# Fitting an antibody to a Lentinula BRCT domain-containing protein

This site posed a problem of mixed chemistry: a binder had to cover aliphatic and aromatic side chains while satisfying the hydroxyls, amides and exposed backbone between them. The target was a BRCT domain-containing protein from Lentinula, possibly just one domain of it, and the binder was an antibody Fv.

Target sequence: MLFKDLKGCFSPLISASVLSCWVQNGGAIMQYEPEFFHTSCFFCAGMDDPWVKQLSEKSVTVLHASWVSRCVEKQFSCDS

Starting design: VH: QVQLQESGAEVMKPGASVKISCKATGYSFTYFKIEWMKQRPGGGLEYIGEIRLYDGSTYYNEKFKGKATFTADTSSNTAYMQLSSLTSEDSAVYYCARSWNNIDYWGQGTTLTVSS VL: DIELTQSPATLSVTPGDSVSLSCRASQSVEVVLHWYQQKSHEPPRLLIKYAKTLESGIPSRFSGSGSGTDFTLSINSVETEDFGMYFCGQNYDQPLTFGGGTKLEIK

The predicted pose of the binder on its target:
């Protein structure tokens, strides 16, 4: 699966469809808890997502949630 | 440890109002949502609505608009639900629950009995 | 509103039996469907999130499957502690909705 063994922590502003896409392609959804910060990718709704400012203080990599959909779209394109 | 402690059981007369509290401990209260649910005898769960502590916004299920009102006190990490104009149909157990992307922890429930 | 219909309403089994509980949605919820257990006089407990992901601390005899409109919770070899009510719930779209529940009881 495209996101197998990946762990994602998603802003509460992220749409259900993006979360569904992540899970359907093997991704794990992790709670926003300090014990998961070392092993999780972080996904936000954009630069105006209030969560982004908090995450920048914790030195974690933050991606826009659209990356999930683009990875799946690209994979379908490559396979067909 | 994440905990949601609800206020104690209430016995109320028809026409009164009640305010149920939900005190959160063990997590960053203002980053989450609090969801509110009703469960009548016989087991069915109904969604009342939510308060989003990260921006203070609310959503009310249409069935409960005018009945329920959500507030919160961020200095005490406590969410509140007020039920107005009580009738016997409001007799139920009421739950608060924490939500980030999905509901994961529930309070112990508050039993409300509305009788003459 | 997205309606969730659970079947059967009651399931009577002997410990050691394996069972499946059904939840059907009136429109697609993709995989945004969760399963809860509620024992007598207790609040609900999350068992499975996003159709198939087992919540931490939940025994591996529980599993979930499905997507779109048809979902199944399976219990492999029911234990005495498993008797109680089971609800599905969705947060794909507001309002959040729950199924009517399946009662798992001892035969």
């Amino acid at each position: 699966m495209l996101f197998k063994d990946l762990k994602g922590c998603f802003s509460p502003l992220i749409s259900a469809s993006v979360l569904s896409c992540w899970v359907q392609n093997g991704g794990a959804i992790m709670q926003y808890e300090p014990e998961f910060f070392h092993t999780s990718c972080f996904f936000c709704a954009g630069m105006d997502d209030p969560w982004v400012k908090q995450l920048s203080e914790k030195s974690v990599t933050v991606l826009h949630a659209s990356w999930v959909s683009r990875c799946v779209e690209k994979q379908f394109s490559c396979d067909s | 440890q994440v905990q949601l402690q609800e206020s104690g059981a209430e016995v109320m007369k028809p026409g009164a109002s009640v305010k149920i509290s939900c005190k959160a401990t063990g997590y960053s209260f203002t980053y989450f949502k609090i969801e509110w649910m009703k469960q009548r005898p016989g087991g069915g769960l109904e969604y009342i609505g939510e308060i989003r502590l990260y921006d203070g916004s609310t959503y009310y299920n249409e069935k409960f608009k005018g009945k329920a009102t959500f507030t919160a006190d961020t200095s005490s990490n406590t969410a509140y639900m007020q039920l107005s104009s009580l009738t016997s149909e409001d007799s139920a157990v009421y739950y608060c629950a924490r939500s980030w992307n999905n509901i994961d922890y529930w309070g112990q429930g508050t039993t409300l009995t509305v009788s003459s | 509103d997205i309606e969730l219909t659970q079947s059967p309403a009651t399931l009577s089994v002997t410990p050691g039996d394996s069972v499946s509980l059904s939840c059907r949605a009136s429109q697609s919820v993709e995989v945004v469907l969760h399963w809860y257990q509620q024992k007598s006089h207790e609040p609900p407990r999350l068992l499975i999130k996003y159709a198939k992901t087992l919540e931490s601390g939940i025994p591996s005899r529980f599993s979930g499957s499905g997507s779109g409109t048809d979902f199944t919770l399976s219990i492999n070899s029911v234990e005495t502690e498993d008797f109680g009510m089971y609800f599905c719930g969705q947060n794909y779209d507001q309002p959040l909705t729950f199924g009517g529940g399946t009662k798992l009881e001892i035969k």

All structures and binding effects came from computation, not measurement. Numbering ran sequentially along each chain. At each step, a script made substitutions in the parent sequence, the best design up to that point.

## Step 1: light-chain V32N

Light-chain V32N was disfavored by the calculation. The CDR-L1 valine had rested against target Ala16, whereas asparagine only grazed Ala16 and Ser20. A polar amide was probably a poor partner for the alanine methyl, and valine stayed.

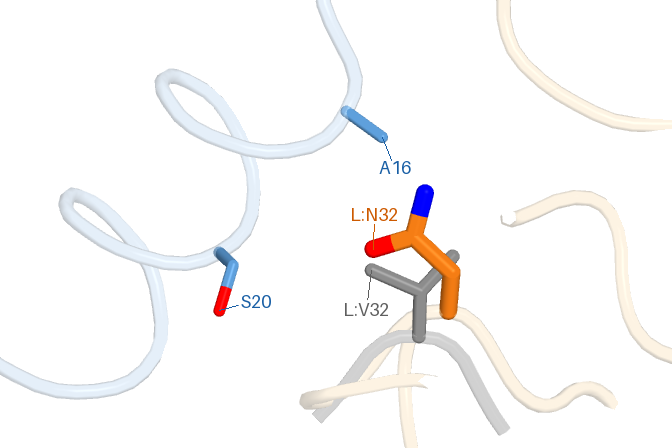
Light-chain V32N near target Ala16 and Ser20, with the old side chain gray, the new one orange and target residues blue. Each close-up shows one of several predicted models, with close polar atoms joined by dashes; the description keeps to bonds found in a majority of the models.

## Step 2: light-chain N91D

Light-chain N91D made no appreciable difference in silico. Both side chains at this CDR-L3 position only brushed target Ala16, so the new charge apparently had little to act on. Asparagine remained.

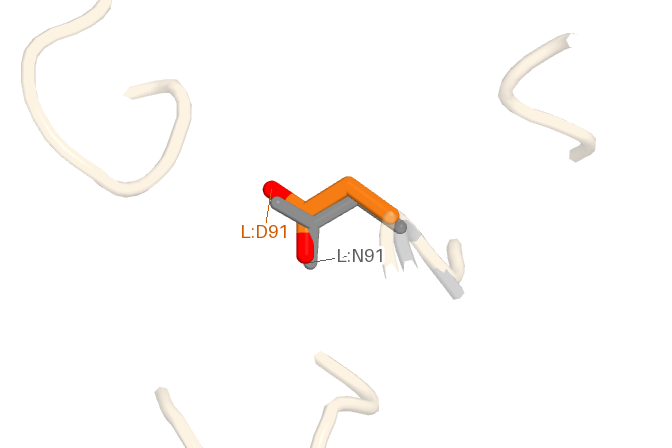
Light-chain N91D, with no target residue close enough to be drawn.

## Step 3: heavy-chain Y31F, light-chain Y50F and Y92T

Together, heavy-chain Y31F and light-chain Y50F and Y92T performed about like the parent sequence and were not adopted. In CDR-H1, Phe31 kept target Tyr32 and Gln54 and added Trp51. In CDR-L2, Phe50 still covered target Leu19, Val23 and Ile29, while light-chain Thr92 settled against target Ala16. The tyrosine hydroxyls seemed dispensable.

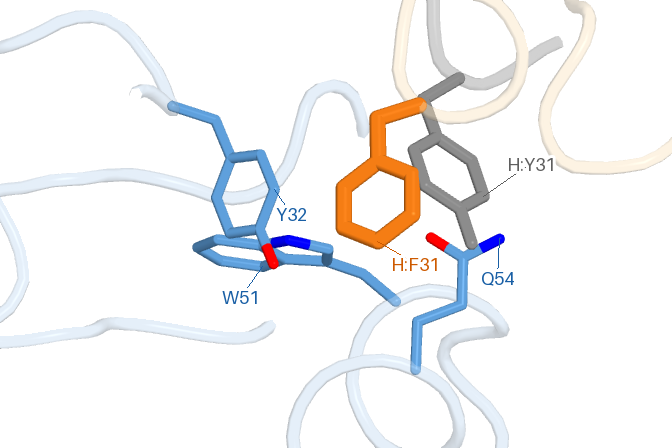
Heavy-chain Y31F beside target Tyr32, Trp51 and Gln54.

## Step 4: heavy-chain Y54L, light-chain E30K and Y92G

Heavy-chain Y54L with light-chain E30K and Y92G underperformed in silico. The CDR-H2 leucine traded target Pro12 and Leu13 for Pro50, the CDR-L1 lysine lost glutamate's hydrogen bond to target Ser20, and glycine removed a peripheral ring. Any of these could have mattered; none was retained.

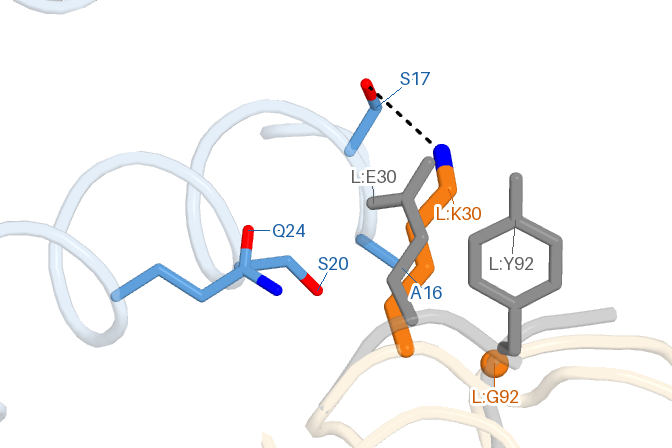
Light-chain E30K and Y92G near target Ala16, Ser17, Ser20 and Gln24.

## Step 5: heavy-chain S28T and Y54F, light-chain Y92F

The calculation favored heavy-chain S28T and Y54F with light-chain Y92F, and all three entered the parent sequence. Heavy-chain Phe54 kept target Pro12 and Leu13, light-chain Phe92 remained marginal, and heavy-chain Thr28 made no persistent contact. Heavy-chain Arg98 even lost its salt bridge to target Glu33. The contacts did not explain the gain.

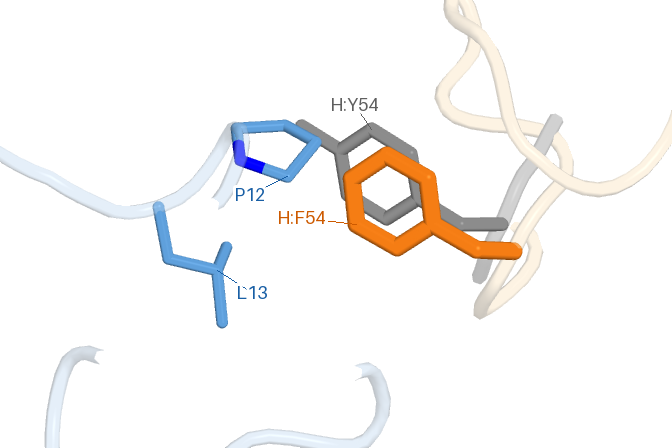
Heavy-chain Y54F beside target Pro12 and Leu13.

## Step 6: heavy-chain R52E

Heavy-chain R52E underperformed in silico and was dropped. The CDR-H2 arginine had only skimmed target Leu13; glutamate held no stable contact, although heavy-chain Phe54 gained target Pro50. Charge reversal may have mattered, but the contacts gave little explanation.

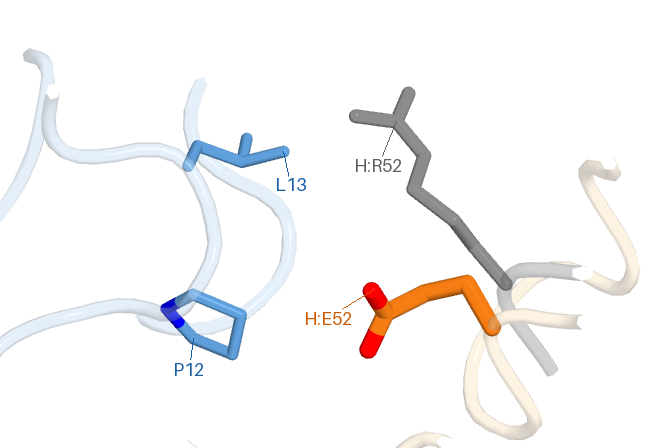
Heavy-chain R52E near target Pro12 and Leu13.

## Step 7: heavy-chain Y31R and D104Q, light-chain Y50P

Heavy-chain Y31R and D104Q with light-chain Y50P were strongly disfavored by the calculation and discarded. The complex could no longer be placed reliably. The set removed rings facing target Tyr32 and Val23, plus the CDR-H3 aspartate that hydrogen-bonded to target Gln31, so no single cause emerged.

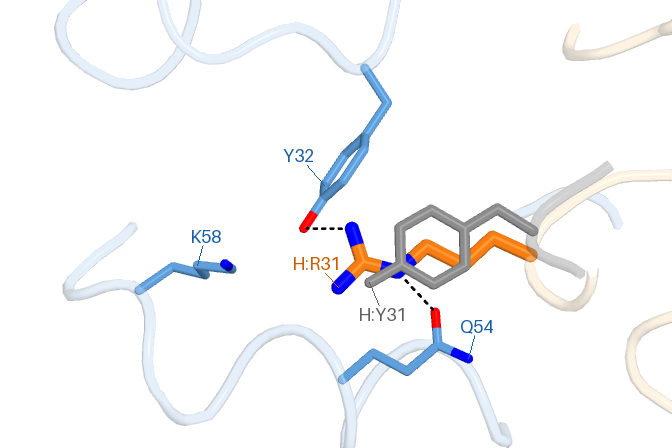
Heavy-chain Y31R with target Tyr32, Gln54 and Lys58.

## Step 8: heavy-chain Y31Q, light-chain Y50W

Heavy-chain Y31Q with light-chain Y50W was neither favored nor disfavored. The glutamine preserved contact with target Tyr32 and Gln54 and hydrogen-bonded to the latter. The tryptophan spanned target Leu19, Val23 and Ile29, suggesting room for a larger ring. Both tyrosines stayed.

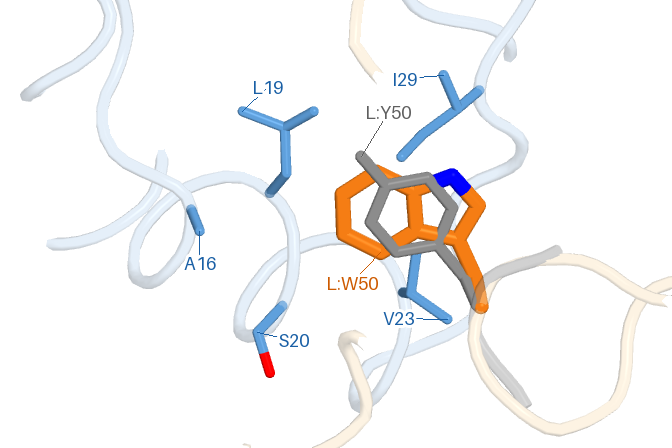
Light-chain Y50W near target Leu19, Val23 and Ile29.

## Step 9: light-chain E30H

The calculation disfavored light-chain E30H, so glutamate remained. Histidine still lay against target Ser20 but lost the hydrogen bond to it. That loss plausibly outweighed gains elsewhere, including the restored heavy-chain Arg98 salt bridge.

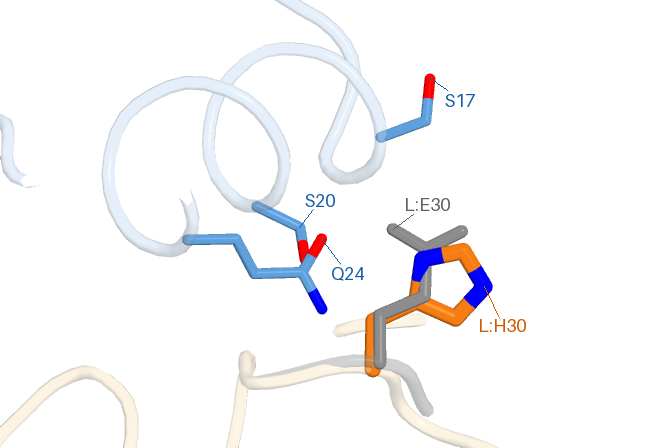
Light-chain E30H beside target Ser17, Ser20 and Gln24.

## Step 10: heavy-chain K33R, light-chain Y50E and N91H

Heavy-chain K33R with light-chain Y50E and N91H underperformed badly in silico and was rejected. The CDR-H1 arginine gained a hydrogen bond to target Pro12's backbone, but heavy-chain Asn101 lost its bond to target Phe10, and light-chain His91 remained peripheral. A carboxylate replacing the ring against hydrophobic target Val23 and Ile29 was a likely liability, though it was not tested alone.

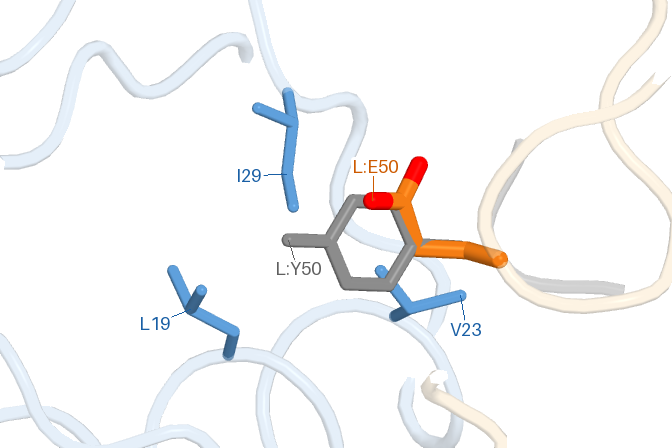
Light-chain Y50E facing target Leu19, Val23 and Ile29.

## Step 11: heavy-chain N101L

Heavy-chain N101L was disfavored by the calculation, and asparagine stayed. This CDR-H3 residue had hydrogen-bonded to the backbone of target Phe10 and Ser11. Leucine contacted target Phe10, Pro12 and Leu19, but probably left those polar backbone groups unsatisfied.

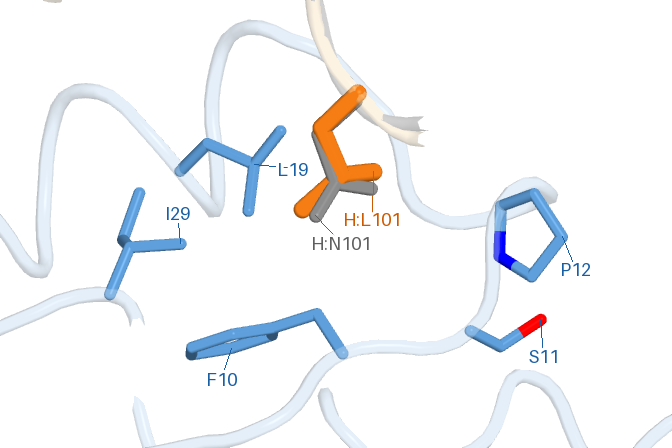
Heavy-chain N101L among target Phe10, Ser11, Pro12, Leu19 and Ile29.

## Step 12: light-chain F92S

Light-chain F92S underperformed the parent sequence in silico and was not kept. Phenylalanine had only grazed target Ala16 and Ser17, and serine grazed just Ala16. Such faint contacts hardly explained the loss; the ring may have supported the loop itself.

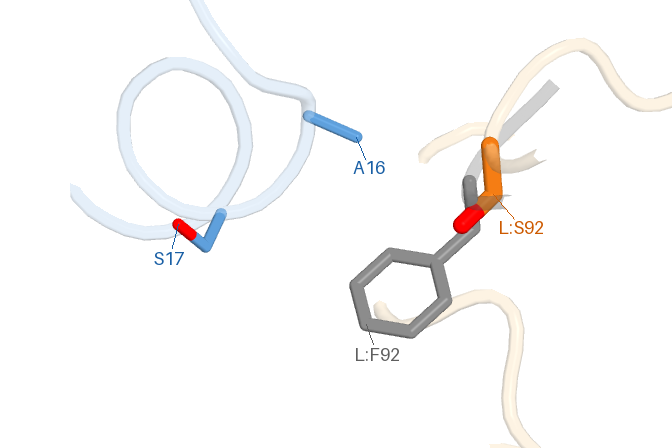
Light-chain F92S near target Ala16 and Ser17.

## Step 13: heavy-chain W100Q and N102Y

Heavy-chain W100Q and N102Y outperformed in silico, and both were carried forward. In CDR-H3, Gln100 gave up tryptophan's hydrogen bond to target Phe10 but kept its packing partners, bonded to target Tyr32's backbone, and used its own backbone to bond to target Gln31. Tyr102, replacing an unengaged asparagine, also leaned on target Gln31 and bonded to it through the main chain.

Heavy-chain Thr30 and Tyr31 gained hydrogen bonds to target Gln54 and Trp51, respectively, while heavy-chain Asn101 lost its bond to target Ser11. The loops apparently seated better, though neither substitution could be credited alone.

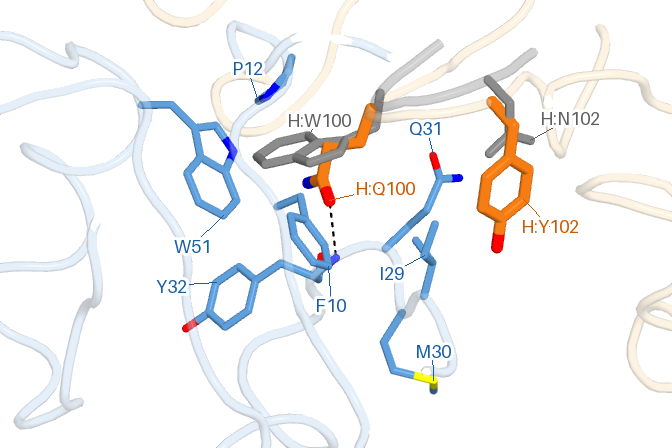
Heavy-chain W100Q and N102Y near target Phe10, Pro12, Gln31, Tyr32 and Trp51.

## Step 14: heavy-chain Y31M

The calculation favored heavy-chain Y31M, which joined the parent sequence. Methionine kept target Tyr32, Gln54 and Leu55 and the backbone bond to Trp51, exchanging contact with Pro34 for packing against Trp51. Its flexibility may have let neighbors settle: heavy-chain Thr28 and Phe32 now reached target Tyr32, and heavy-chain Gln100 bonded to target Phe10's backbone. The heavy-chain Arg98 salt bridge was among the contacts lost.

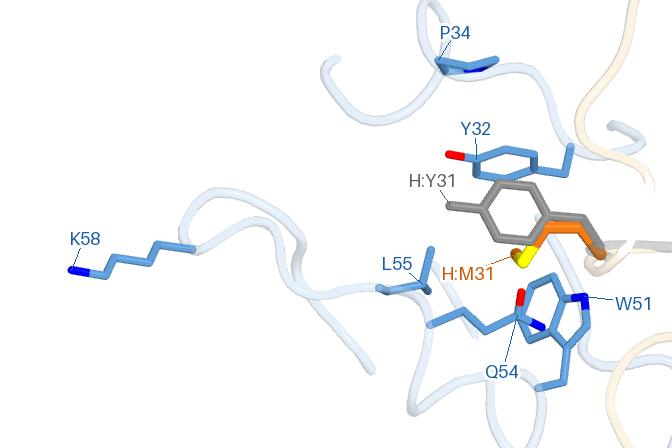
Heavy-chain Y31M among target Tyr32, Pro34, Trp51, Gln54 and Leu55.

## Step 15: light-chain E30S

Light-chain E30S left the computed outcome essentially unchanged and was not adopted. Glutamate by now contacted and hydrogen-bonded to target Ser17 and Ser20. Serine kept only the Ser20 bond, which apparently sufficed.

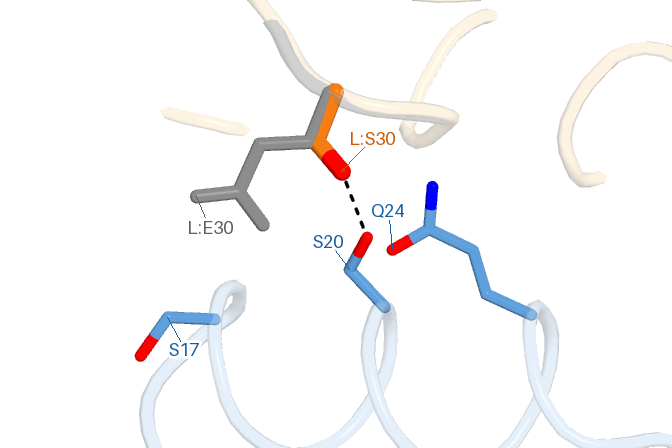
Light-chain E30S beside target Ser17, Ser20 and Gln24.

## Step 16: heavy-chain Y102K

Heavy-chain Y102K matched the parent sequence in silico, so tyrosine stayed. Lysine replaced the ring packing and backbone bond at target Gln31 with a side-chain hydrogen bond. Gains and losses elsewhere may have cancelled, but the ring seemed inessential.

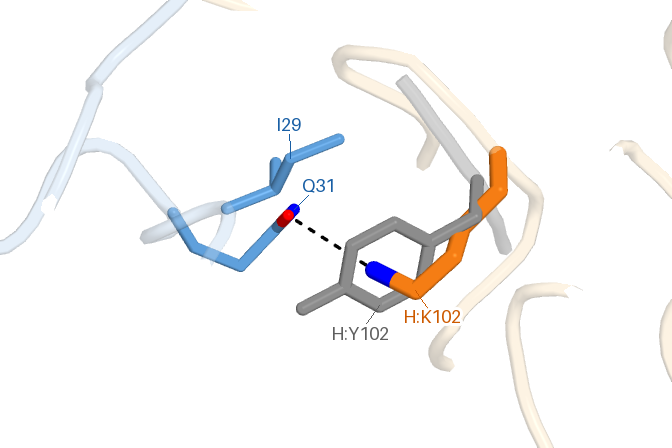
Heavy-chain Y102K near target Ile29 and Gln31.

## Step 17: light-chain E30Q

The calculation was indifferent to light-chain E30Q, and glutamate remained. Glutamine reproduced its hydrogen bonds and packing with target Ser17 and Ser20, suggesting that hydrogen bonding mattered more than charge.

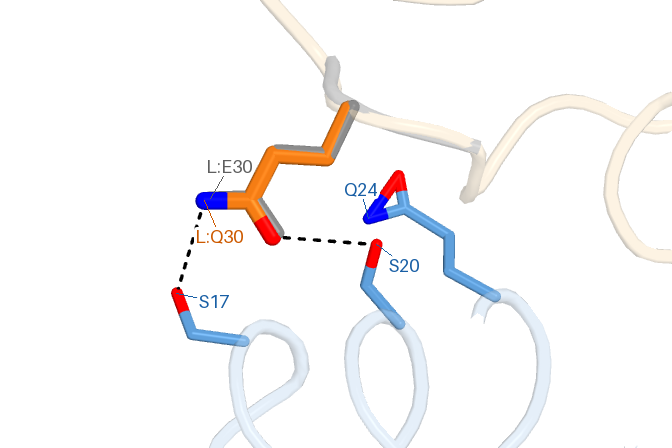
Light-chain E30Q beside target Ser17, Ser20 and Gln24.

## Step 18: heavy-chain T28Y, M31Q and Y102H

Heavy-chain T28Y, M31Q and Y102H came out level in silico and were not adopted. Heavy-chain Tyr28 extended to target Pro34, Phe37 and Ser56, and the new glutamine added hydrogen bonds to target Trp51 and Gln54. However, the histidine scarcely reached target Gln31, and heavy-chain Thr30 lost its bonds to target Gln54, perhaps offsetting those gains.

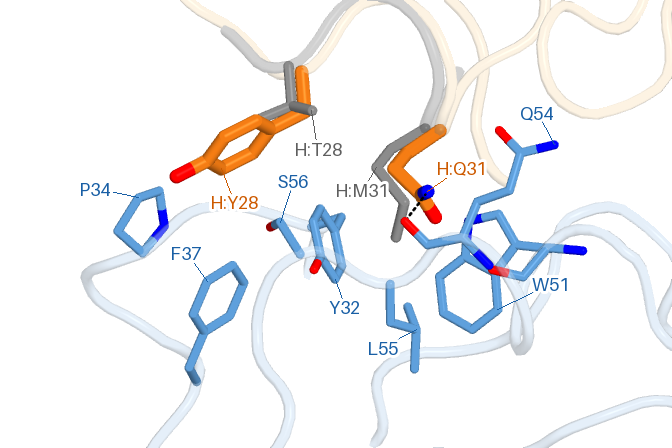
Heavy-chain M31Q and T28Y near target Tyr32, Pro34, Phe37, Trp51 and Gln54.

## What the predictions favored

The best design, from step 14, carried heavy-chain S28T, Y31M, Y54F, W100Q and N102Y and light-chain Y92F. It far outperformed the start in silico, with a confidently predicted interface.

Final design: VH: QVQLQESGAEVMKPGASVKISCKATGYTFTMFKIEWMKQRPGGGLEYIGEIRLFDGSTYYNEKFKGKATFTADTSSNTAYMQLSSLTSEDSAVYYCARSQNYIDYWGQGTTLTVSS VL: DIELTQSPATLSVTPGDSVSLSCRASQSVEVVLHWYQQKSHEPPRLLIKYAKTLESGIPSRFSGSGSGTDFTLSINSVETEDFGMYFCGQNFDQPLTFGGGTKLEIK

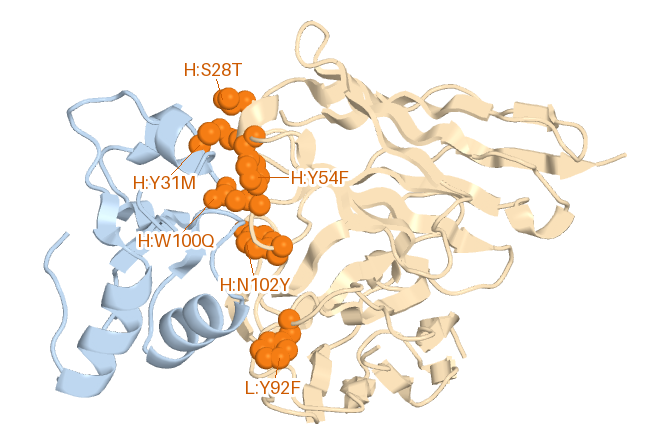
The final complex, with the target pale blue, the binder pale orange and side chains differing from the start as orange spheres.

The predictions favored polar CDR-H3 groups along the target's exposed backbone and Gln31: amides at heavy-chain 100 and 101, supported by heavy-chain Tyr102 and Asp104. Around them, they favored flexible methionine at heavy-chain 31 against target Tyr32, Trp51 and Leu55, and a ring at heavy-chain 54 against target Pro12 and Leu13.

Along the target helix bearing Ala16 and Ser20, the preferred light chain offered valine at 32, a hydrogen-bonding glutamate, glutamine or serine at 30, and an aromatic at 50 over target Leu19, Val23 and Ile29.

The choices to avoid were leucine at heavy-chain 101, glutamate at heavy-chain 52, and light-chain His30, Asn32 or Ser92. Glutamate or proline at light-chain 50 was suspect, though seen only in combinations. The salt bridge to target Glu33 appeared dispensable, and extra contacts alone did not ensure better predicted binding.